# Reshaping a nanobody against a bacterial winged helix-turn-helix regulator

The starting design is a nanobody that sets all three CDR loops against a mostly helical face of a bacterial winged helix-turn-helix transcriptional regulator. All structures and binding effects here come from prediction, not from laboratory tests.

Target: MLELTRPDGKTVTFNCPVEASLSVVAGKWKLVILWYLRSSILRFSELRRAMPDVTQQMLTAQLRELEADGVVKRRVYPQVPPKVEYSITEFGRTLDPLVDEMYRWGGVYIAHMRGHAEKRSRRQKR

Starting binder: QVQLVESGGGLVQAEGSLRLSCLVSGDIYDFNPLGWYRQAPGKQREFVARIFPNGFTNYADSVRGRFTISKDNSKKTLYLQMGSLQPEDTAVYYCRLDGYRDYWGQGTQVTVSS

Folding the sequences together gives this model.
């Protein structure tokens, strides 16, 4: 069992490295956020528009957690209205292979599900 | 595998227009943001425009209002409509697909004469 102190000062406990990975990237939105940020510096509003199903409150919470884990950085430019940009940190870049594999396997899954839908449609043909 | 083939570049007079095309081959086109980047001589490659899978677009400030990015999913083609072209827009333009790997086209030259 491994006990660690996070950048925000909170203590977490892991039984294996997979649990540590999940503590950073678990949930519906965090890997999708990282996928959009891997090639782009984006404002909060741009992330919202790229992911229209996420609420403002949820996106805020997800970004704060990623920032607290040192994966994403937030930059505020003093203007009216304030410009807030998000990007991946150098440490966050170490997640790129995981994001790539999630994308690749997601494609495999989509292809599998399209095959099931096609077989169902053929059975229903007259 | 994904391949990107740009076309539509050329020589145009200032204030003229061009339409760039990028044919995207592969099965993952519909799920990826697509973008245009450009590289002028002696400069770093810079972002021009991006279109997300849901149709949302964003633009570099230098081209906002003059350029329009669009796509046709049925033709697997990304477009960049460039209007009010200026000599500063002279560059090699690259199509990019964000996704599993960094996929880039080979580029198409746009030259704007004064």

Numbering is sequential along each chain, with no antibody scheme. CDR1 lies against target Trp35, Tyr36, Tyr103, Ile110 and Arg114. CDR2 covers target Tyr36, Ser40, Glu46, Arg49 and Ala50, while CDR3 reaches target Ser39, Asp100, Tyr103 and Arg104. Each candidate changes binder residues in the incumbent, the best design so far, and is compared with it.

## Phe31 to Tyr, Asn54 to Gly, Arg96 to Ala

Phe31 rests on target Ile110 and Arg114, Asn54 hydrogen-bonds to the target's Arg49 backbone, and Arg96 grazes target Ser39. The takeaway: predicted binding deteriorates sharply. No reliable pose emerges, so the cause stays open.

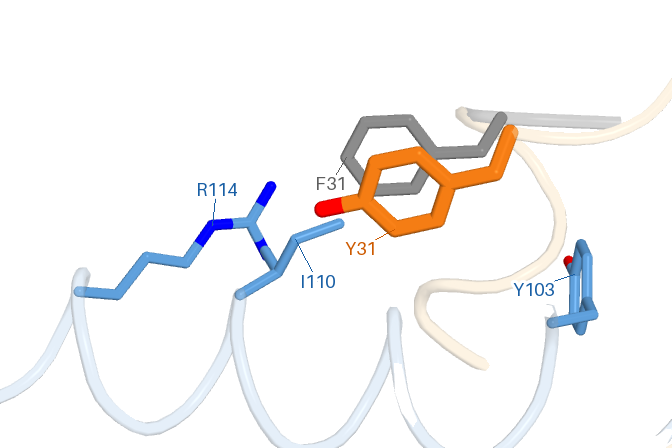
Phe31 to Tyr, overlaid on the earlier pose near target Tyr103, Ile110 and Arg114, with the old side chain gray, the new orange and target residues blue. Only one of the repeated predictions is pictured each time, with dashes for its possible hydrogen bonds; some don't hold up in repeat predictions, and the text doesn't count them.

## Arg96 to Asn

Arg96, with its faint contact to target Ser39, now changes alone. The computed verdict is a loss, with an uncertain pose. So light a contact does not explain this; the arginine may support CDR3's shape.

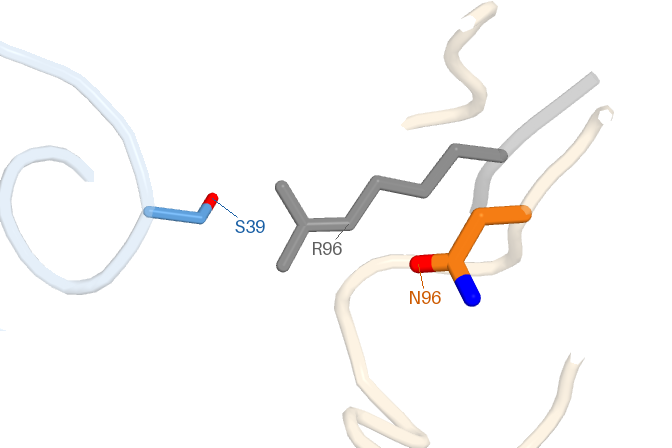
Arg96 to Asn beside target Ser39.

## Ile28 to Val, Phe31 to Trp, Phe52 to Leu

Ile28 brushes target Tyr103, Phe31 meets target Ile110 and Arg114, and Phe52 sits on target Tyr36 and Ala50. The binder ends up with worse predicted binding and no dependable placement. Resizing either phenylalanine could spoil the fit.

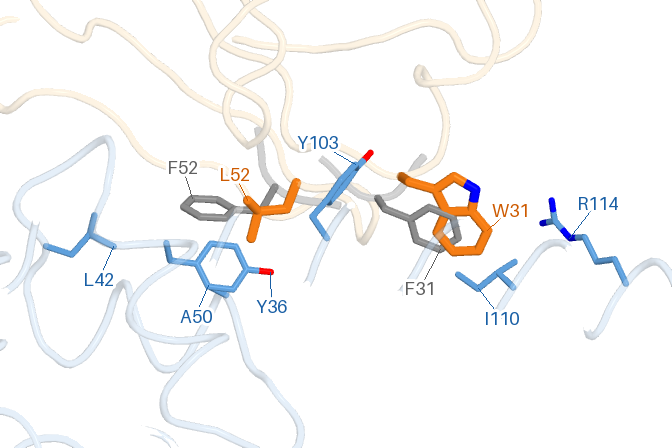
Phe31 to Trp and Phe52 to Leu near target Tyr36, Ala50, Ile110 and Arg114.

## Asn32 to Leu, Gly99 to Ser

Asn32 hydrogen-bonds to target Tyr103, and Gly99 skims target Trp35, Arg38 and Tyr103. In silico, this pair should lower affinity greatly. The pose is unresolved, but added bulk near target Tyr103 is one possible reason.

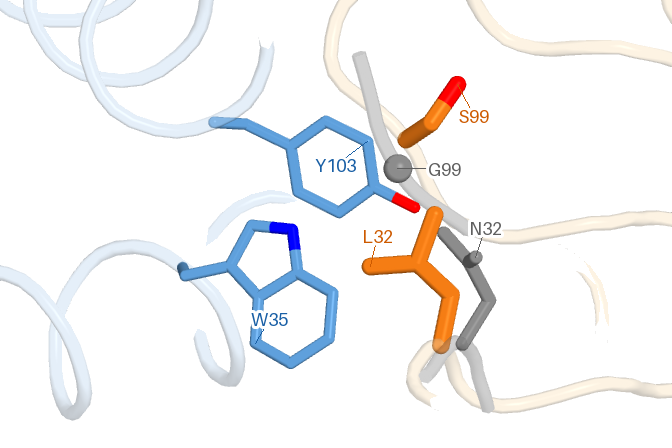
Asn32 to Leu and Gly99 to Ser, overlaid on the earlier pose by target Trp35 and Tyr103.

## Pro33 to Ile, Gly99 to Ser

Pro33 lies on target Trp35 and Tyr36, near Gly99's light contacts. This pair seems to help predicted binding and becomes the incumbent.

Ile33 keeps both aromatic partners, while Ser99 remains a light contact. Binder Arg50 gains contacts with the target's Ser39 backbone and Ser40, and binder Phe52 reaches target Leu42. A branched hydrocarbon may suit the rings better, although neither change is isolated.

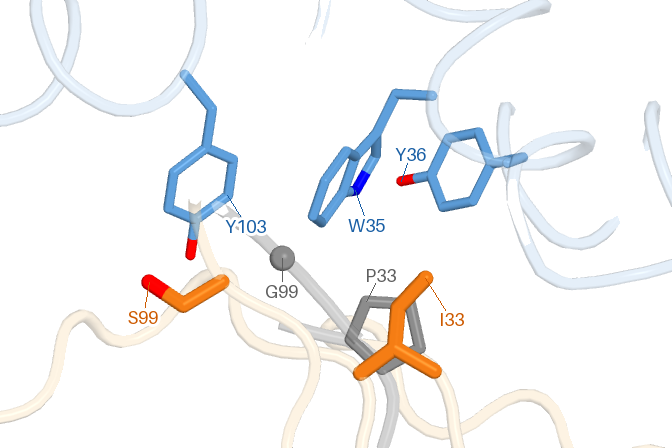
Pro33 to Ile and Gly99 to Ser beside target Trp35, Tyr36 and Tyr103.

## Tyr100 to Leu

Binder Tyr100 lies across target Asp100, Tyr103 and Arg104. The variant is predicted to be affinity-lowering. Leucine keeps those neighbors, but binder Ile33 loses target Trp35 and binder Arg50 loses its recent gains. The broad ring probably helps seat the whole binder.

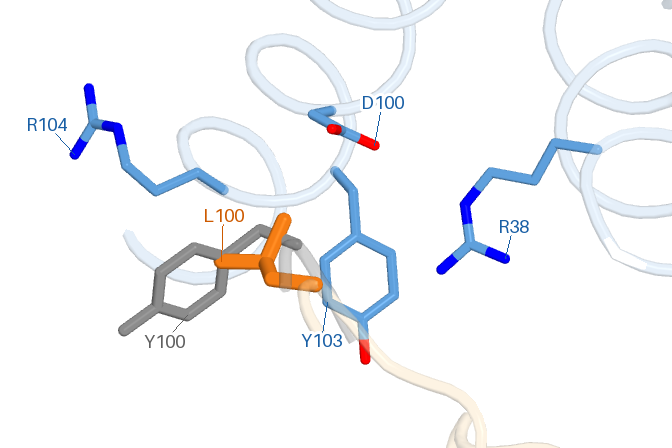
Tyr100 to Leu among target Arg38, Asp100, Tyr103 and Arg104.

## Ile33 to Thr, Ser99 to Gly

Ile33 presses on target Trp35 and Tyr36, while Ser99 grazes target Trp35 and Tyr103, among others. Here predicted binding deteriorates badly, leaving no trustworthy pose. The starting design tolerates Gly99, so suspicion falls on a small polar threonine facing aromatic rings.

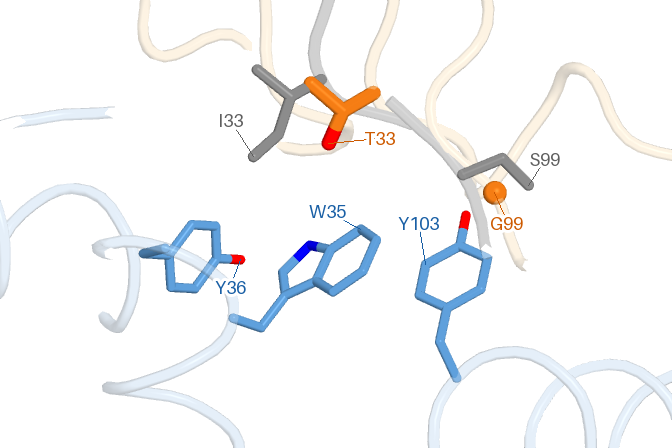
Ile33 to Thr and Ser99 to Gly near target Trp35, Tyr36 and Tyr103.

## Phe31 to Gly, Pro53 to Lys

Phe31 covers target Ile110, and Pro53 just reaches target Tyr36. The computed verdict is a heavy loss, with no settled pose. Removing the ring or loosening CDR2 could each be responsible.

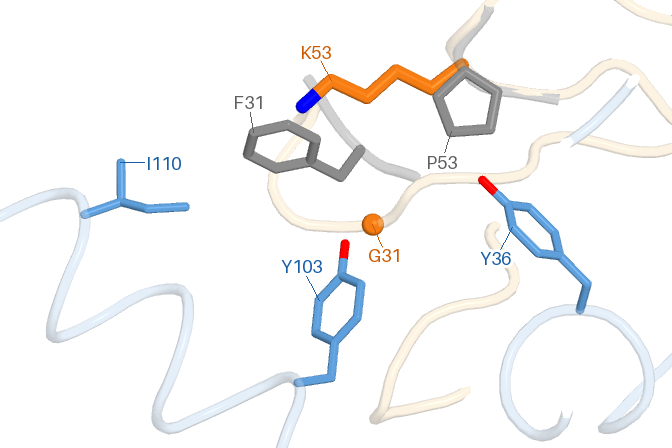
Phe31 to Gly and Pro53 to Lys, overlaid on the earlier pose by target Tyr36, Tyr103 and Ile110.

## Asp30 to Glu, Asn54 to Ser

Asp30 hardly reaches target Arg114, and Asn54 hydrogen-bonds to the backbone of target Arg49 and Ala50. The binder ends up with better predicted binding, and both changes carry forward.

The longer Glu30 forms a salt bridge with target Arg114. Ser54 keeps the bond to target Arg49 and nestles against target Ala50 and Pro52. Either could supply the gain.

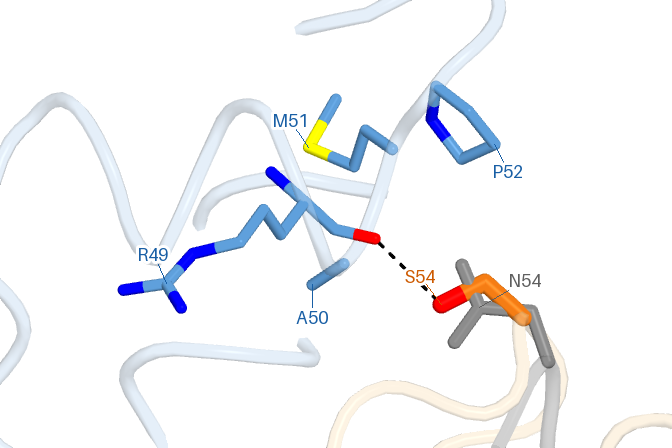
Asn54 to Ser beside target Arg49, Ala50, Met51 and Pro52.

## Phe56 to Tyr, Ser99 to Trp, Asp102 to Gln

Phe56 leans on target Glu46 and Arg49, while Ser99 and Asp102 both brush target Arg38. In silico, the trio should lower affinity substantially.

Tyr56 keeps its partners and Trp99 meets target Tyr103, but binder Ile33 and Ser54 lose packing. The bulky tryptophan may push the loops out of position.

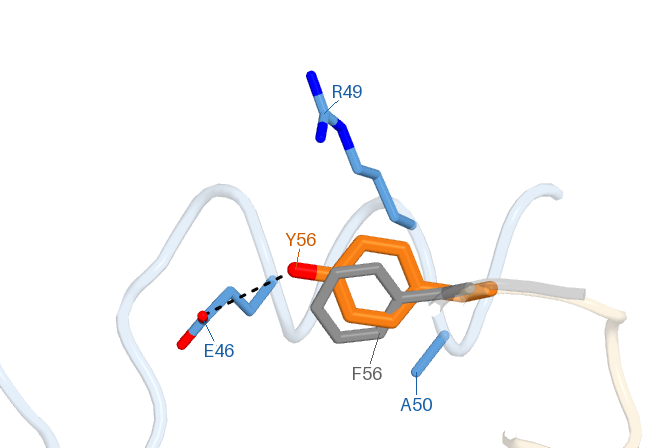
Phe56 to Tyr beside target Glu46, Arg49 and Ala50.

## Phe56 to His, Asp98 to Phe, Asp102 to Thr

Phe56 contacts target Glu46 and Arg49. Asp98 touches target Trp35 and hydrogen-bonds to target Ser39, and Asp102 skims target Arg38. Together, the changes seem to hurt predicted binding.

His56 trades target Glu46 for Pro52, Phe98 packs without the hydrogen bond, and Thr102 drifts clear. Removing two acids near target Arg38 may contribute.

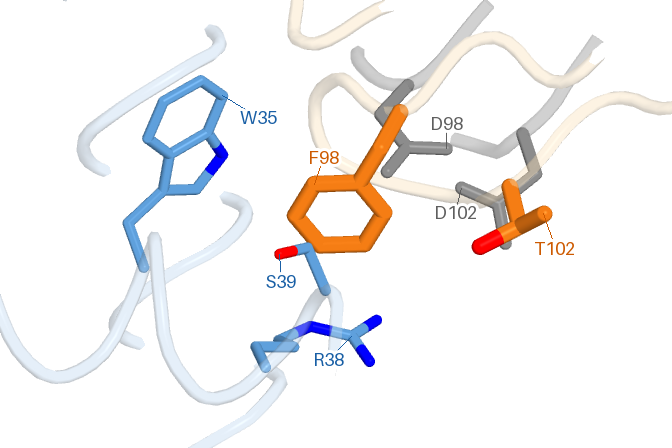
Asp98 to Phe and Asp102 to Thr near target Trp35, Arg38 and Ser39.

## Asn32 to Ala

Asn32 hydrogen-bonds to target Tyr103. The variant is predicted to be affinity-enhancing and takes over as incumbent.

Alanine itself makes little contact, but binder Pro53 now packs against target Trp35, binder Ser99 bonds to it through the backbone, and binder Asp98 forms a salt bridge with target Arg38. A smaller side chain probably lets the surrounding loops settle closer.

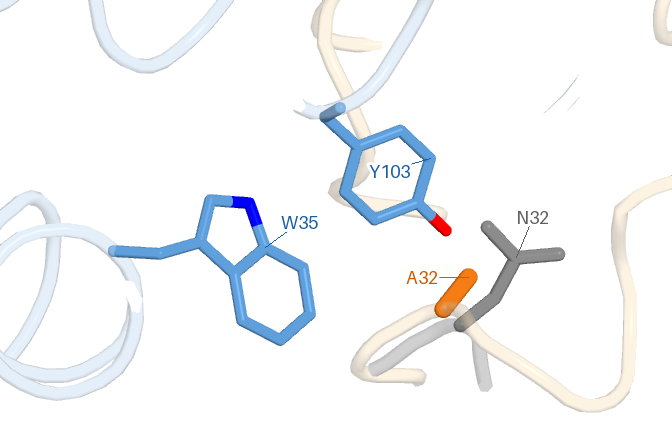
Asn32 to Ala near target Trp35 and Tyr103.

## Ala32 to Leu, Ser99 to Asn

Ala32 grazes target Trp35 and Tyr103. Ser99 makes backbone hydrogen bonds to target Trp35 and Arg38 and rests on target Tyr103. The takeaway: predicted binding deteriorates steeply.

Leu32 packs against target Tyr103, but Asn99 lacks the bond to target Arg38, and binder Ile33 and Pro53 both leave target Trp35. Crowding is the likely explanation.

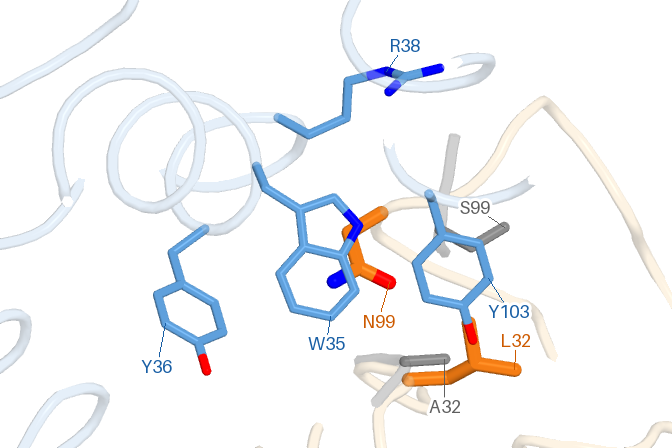
Ala32 to Leu and Ser99 to Asn by target Trp35, Tyr36, Arg38 and Tyr103, with the old binder overlaid on the new pose.

## Ile28 to Phe, Asp98 to Ser, Tyr100 to Leu

Ile28 brushes target Tyr103, Asp98 bonds with target Arg38 and Ser39, and Tyr100 spans target Asp100, Tyr103 and Arg104. The computed verdict is a large loss.

Phe28 reaches target Gly107, Ser98 forfeits both polar links, and Leu100 loses target Tyr103. Leu100 is already unfavorable alone, and the missing salt bridge may add to that.

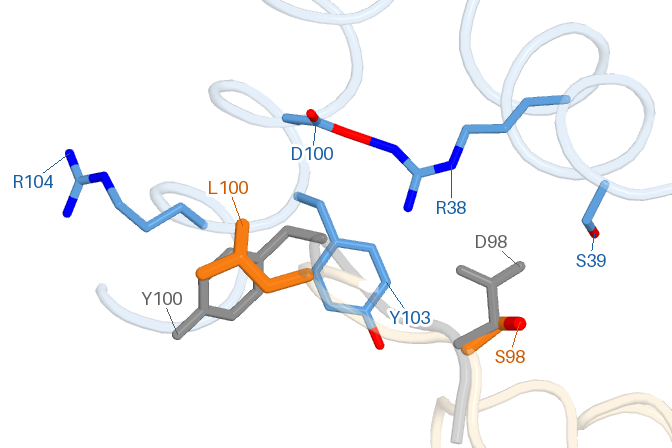
Asp98 to Ser and Tyr100 to Leu among target Arg38, Ser39, Asp100, Tyr103 and Arg104.

## Asn58 to Asp, Ser99 to Thr

Asn58 now only skims target Glu46, while Ser99's backbone bonds to target Trp35 and Arg38. The binder ends up with much worse predicted binding.

Asp58 puts a negative charge beside the target's glutamate, and Thr99 loses both backbone bonds. Repulsion and a poorly fitting branch are both plausible causes.

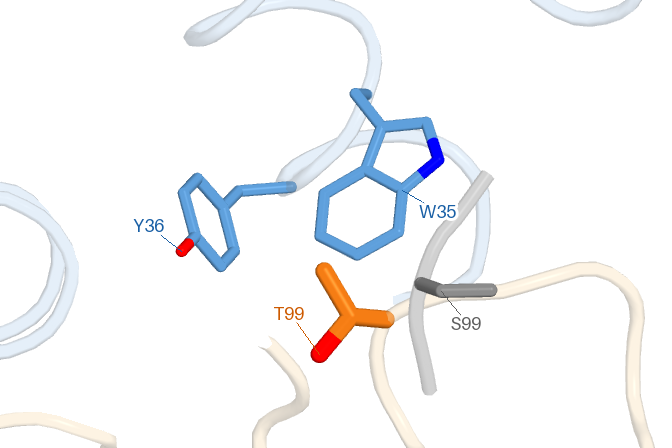
Ser99 to Thr near target Trp35 and Tyr36, with the old binder overlaid on the new pose.

## Asn58 to Ile

Asn58, lightly touching target Glu46, now changes alone. In silico, this should leave affinity about the same, so the incumbent stays.

Ile58 grazes target Leu42. Binder Phe56 gains target Ala50 while binder Asp98 loses its bond to target Ser39, perhaps an even trade.

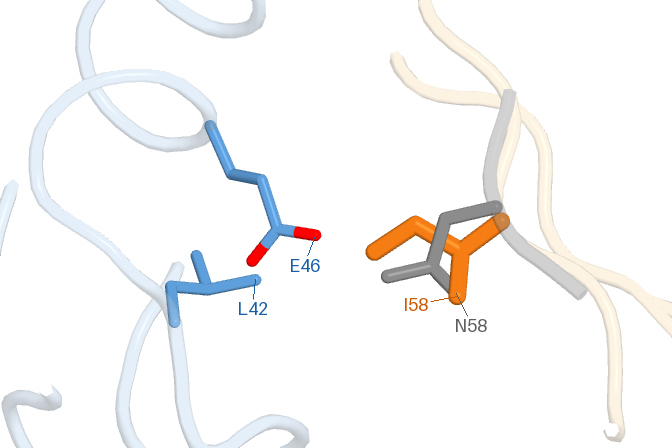
Asn58 to Ile near target Leu42 and Glu46.

## Ile28 to Leu, Tyr29 to Phe, Asn58 to Leu

Ile28 and Asn58 make marginal contact with target Tyr103 and Glu46 respectively, and Tyr29 has no lasting partner. The set seems to help predicted binding and is kept.

Leu28 packs against target Tyr103, Phe29 stays clear, and Leu58 brushes target Ser40, Leu42 and Glu46. Binder Arg50, Pro53 and Phe56 gain contacts, although binder Asp98 loses its bond to target Ser39. Better nonpolar packing is plausible, but no single change can be credited.

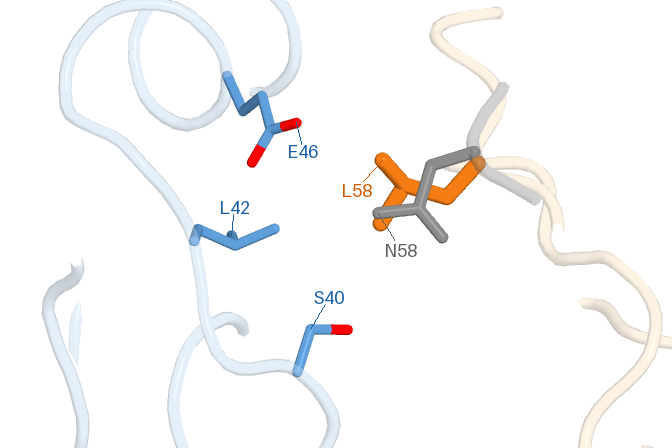
Asn58 to Leu near target Ser40, Leu42 and Glu46.

## What this target wants

That last candidate is the overall best, with a confidently modelled interface and far better predicted binding than the start.

Final binder: QVQLVESGGGLVQAEGSLRLSCLVSGDLFEFAILGWYRQAPGKQREFVARIFPSGFTLYADSVRGRFTISKDNSKKTLYLQMGSLQPEDTAVYYCRLDSYRDYWGQGTQVTVSS

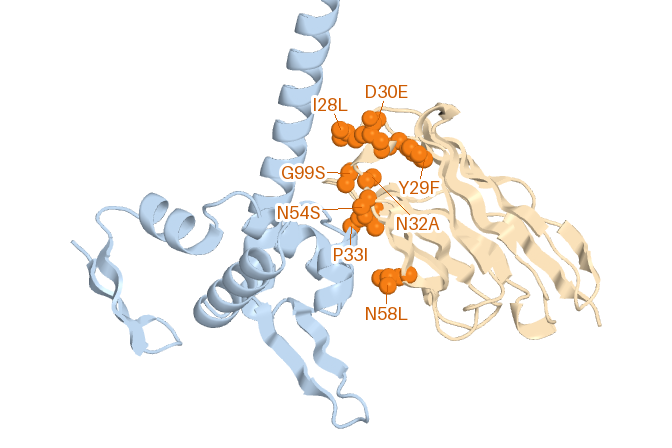
The final complex, with the target pale blue, the binder pale orange and side chains that differ from the start as orange spheres.

The predictions favor nonpolar cover for the target's aromatic residues: binder Ile33 and Pro53 on target Trp35 and Tyr36, and binder Leu28 and Tyr100 on target Tyr103. Binder Phe31 covers target Ile110, while binder Phe52 and Phe56 flank target Ala50.

They also favor small residues at binder positions 32, 54 and 99, where Ala32 and Ser99 bond to the target through their backbones and Ser54 bonds to the target's Arg49 backbone. Binder Glu30 pairs with target Arg114, and binder Arg50 bonds to target Ser39 and Ser40.

Avoid leucine at binder position 100 and asparagine at 96, each predicted to hurt alone. On evidence from combined changes, also avoid replacing binder Phe31 or Asp98, adding bulk at 32 or 99, making 33 polar, or placing an acid at 58 beside target Glu46.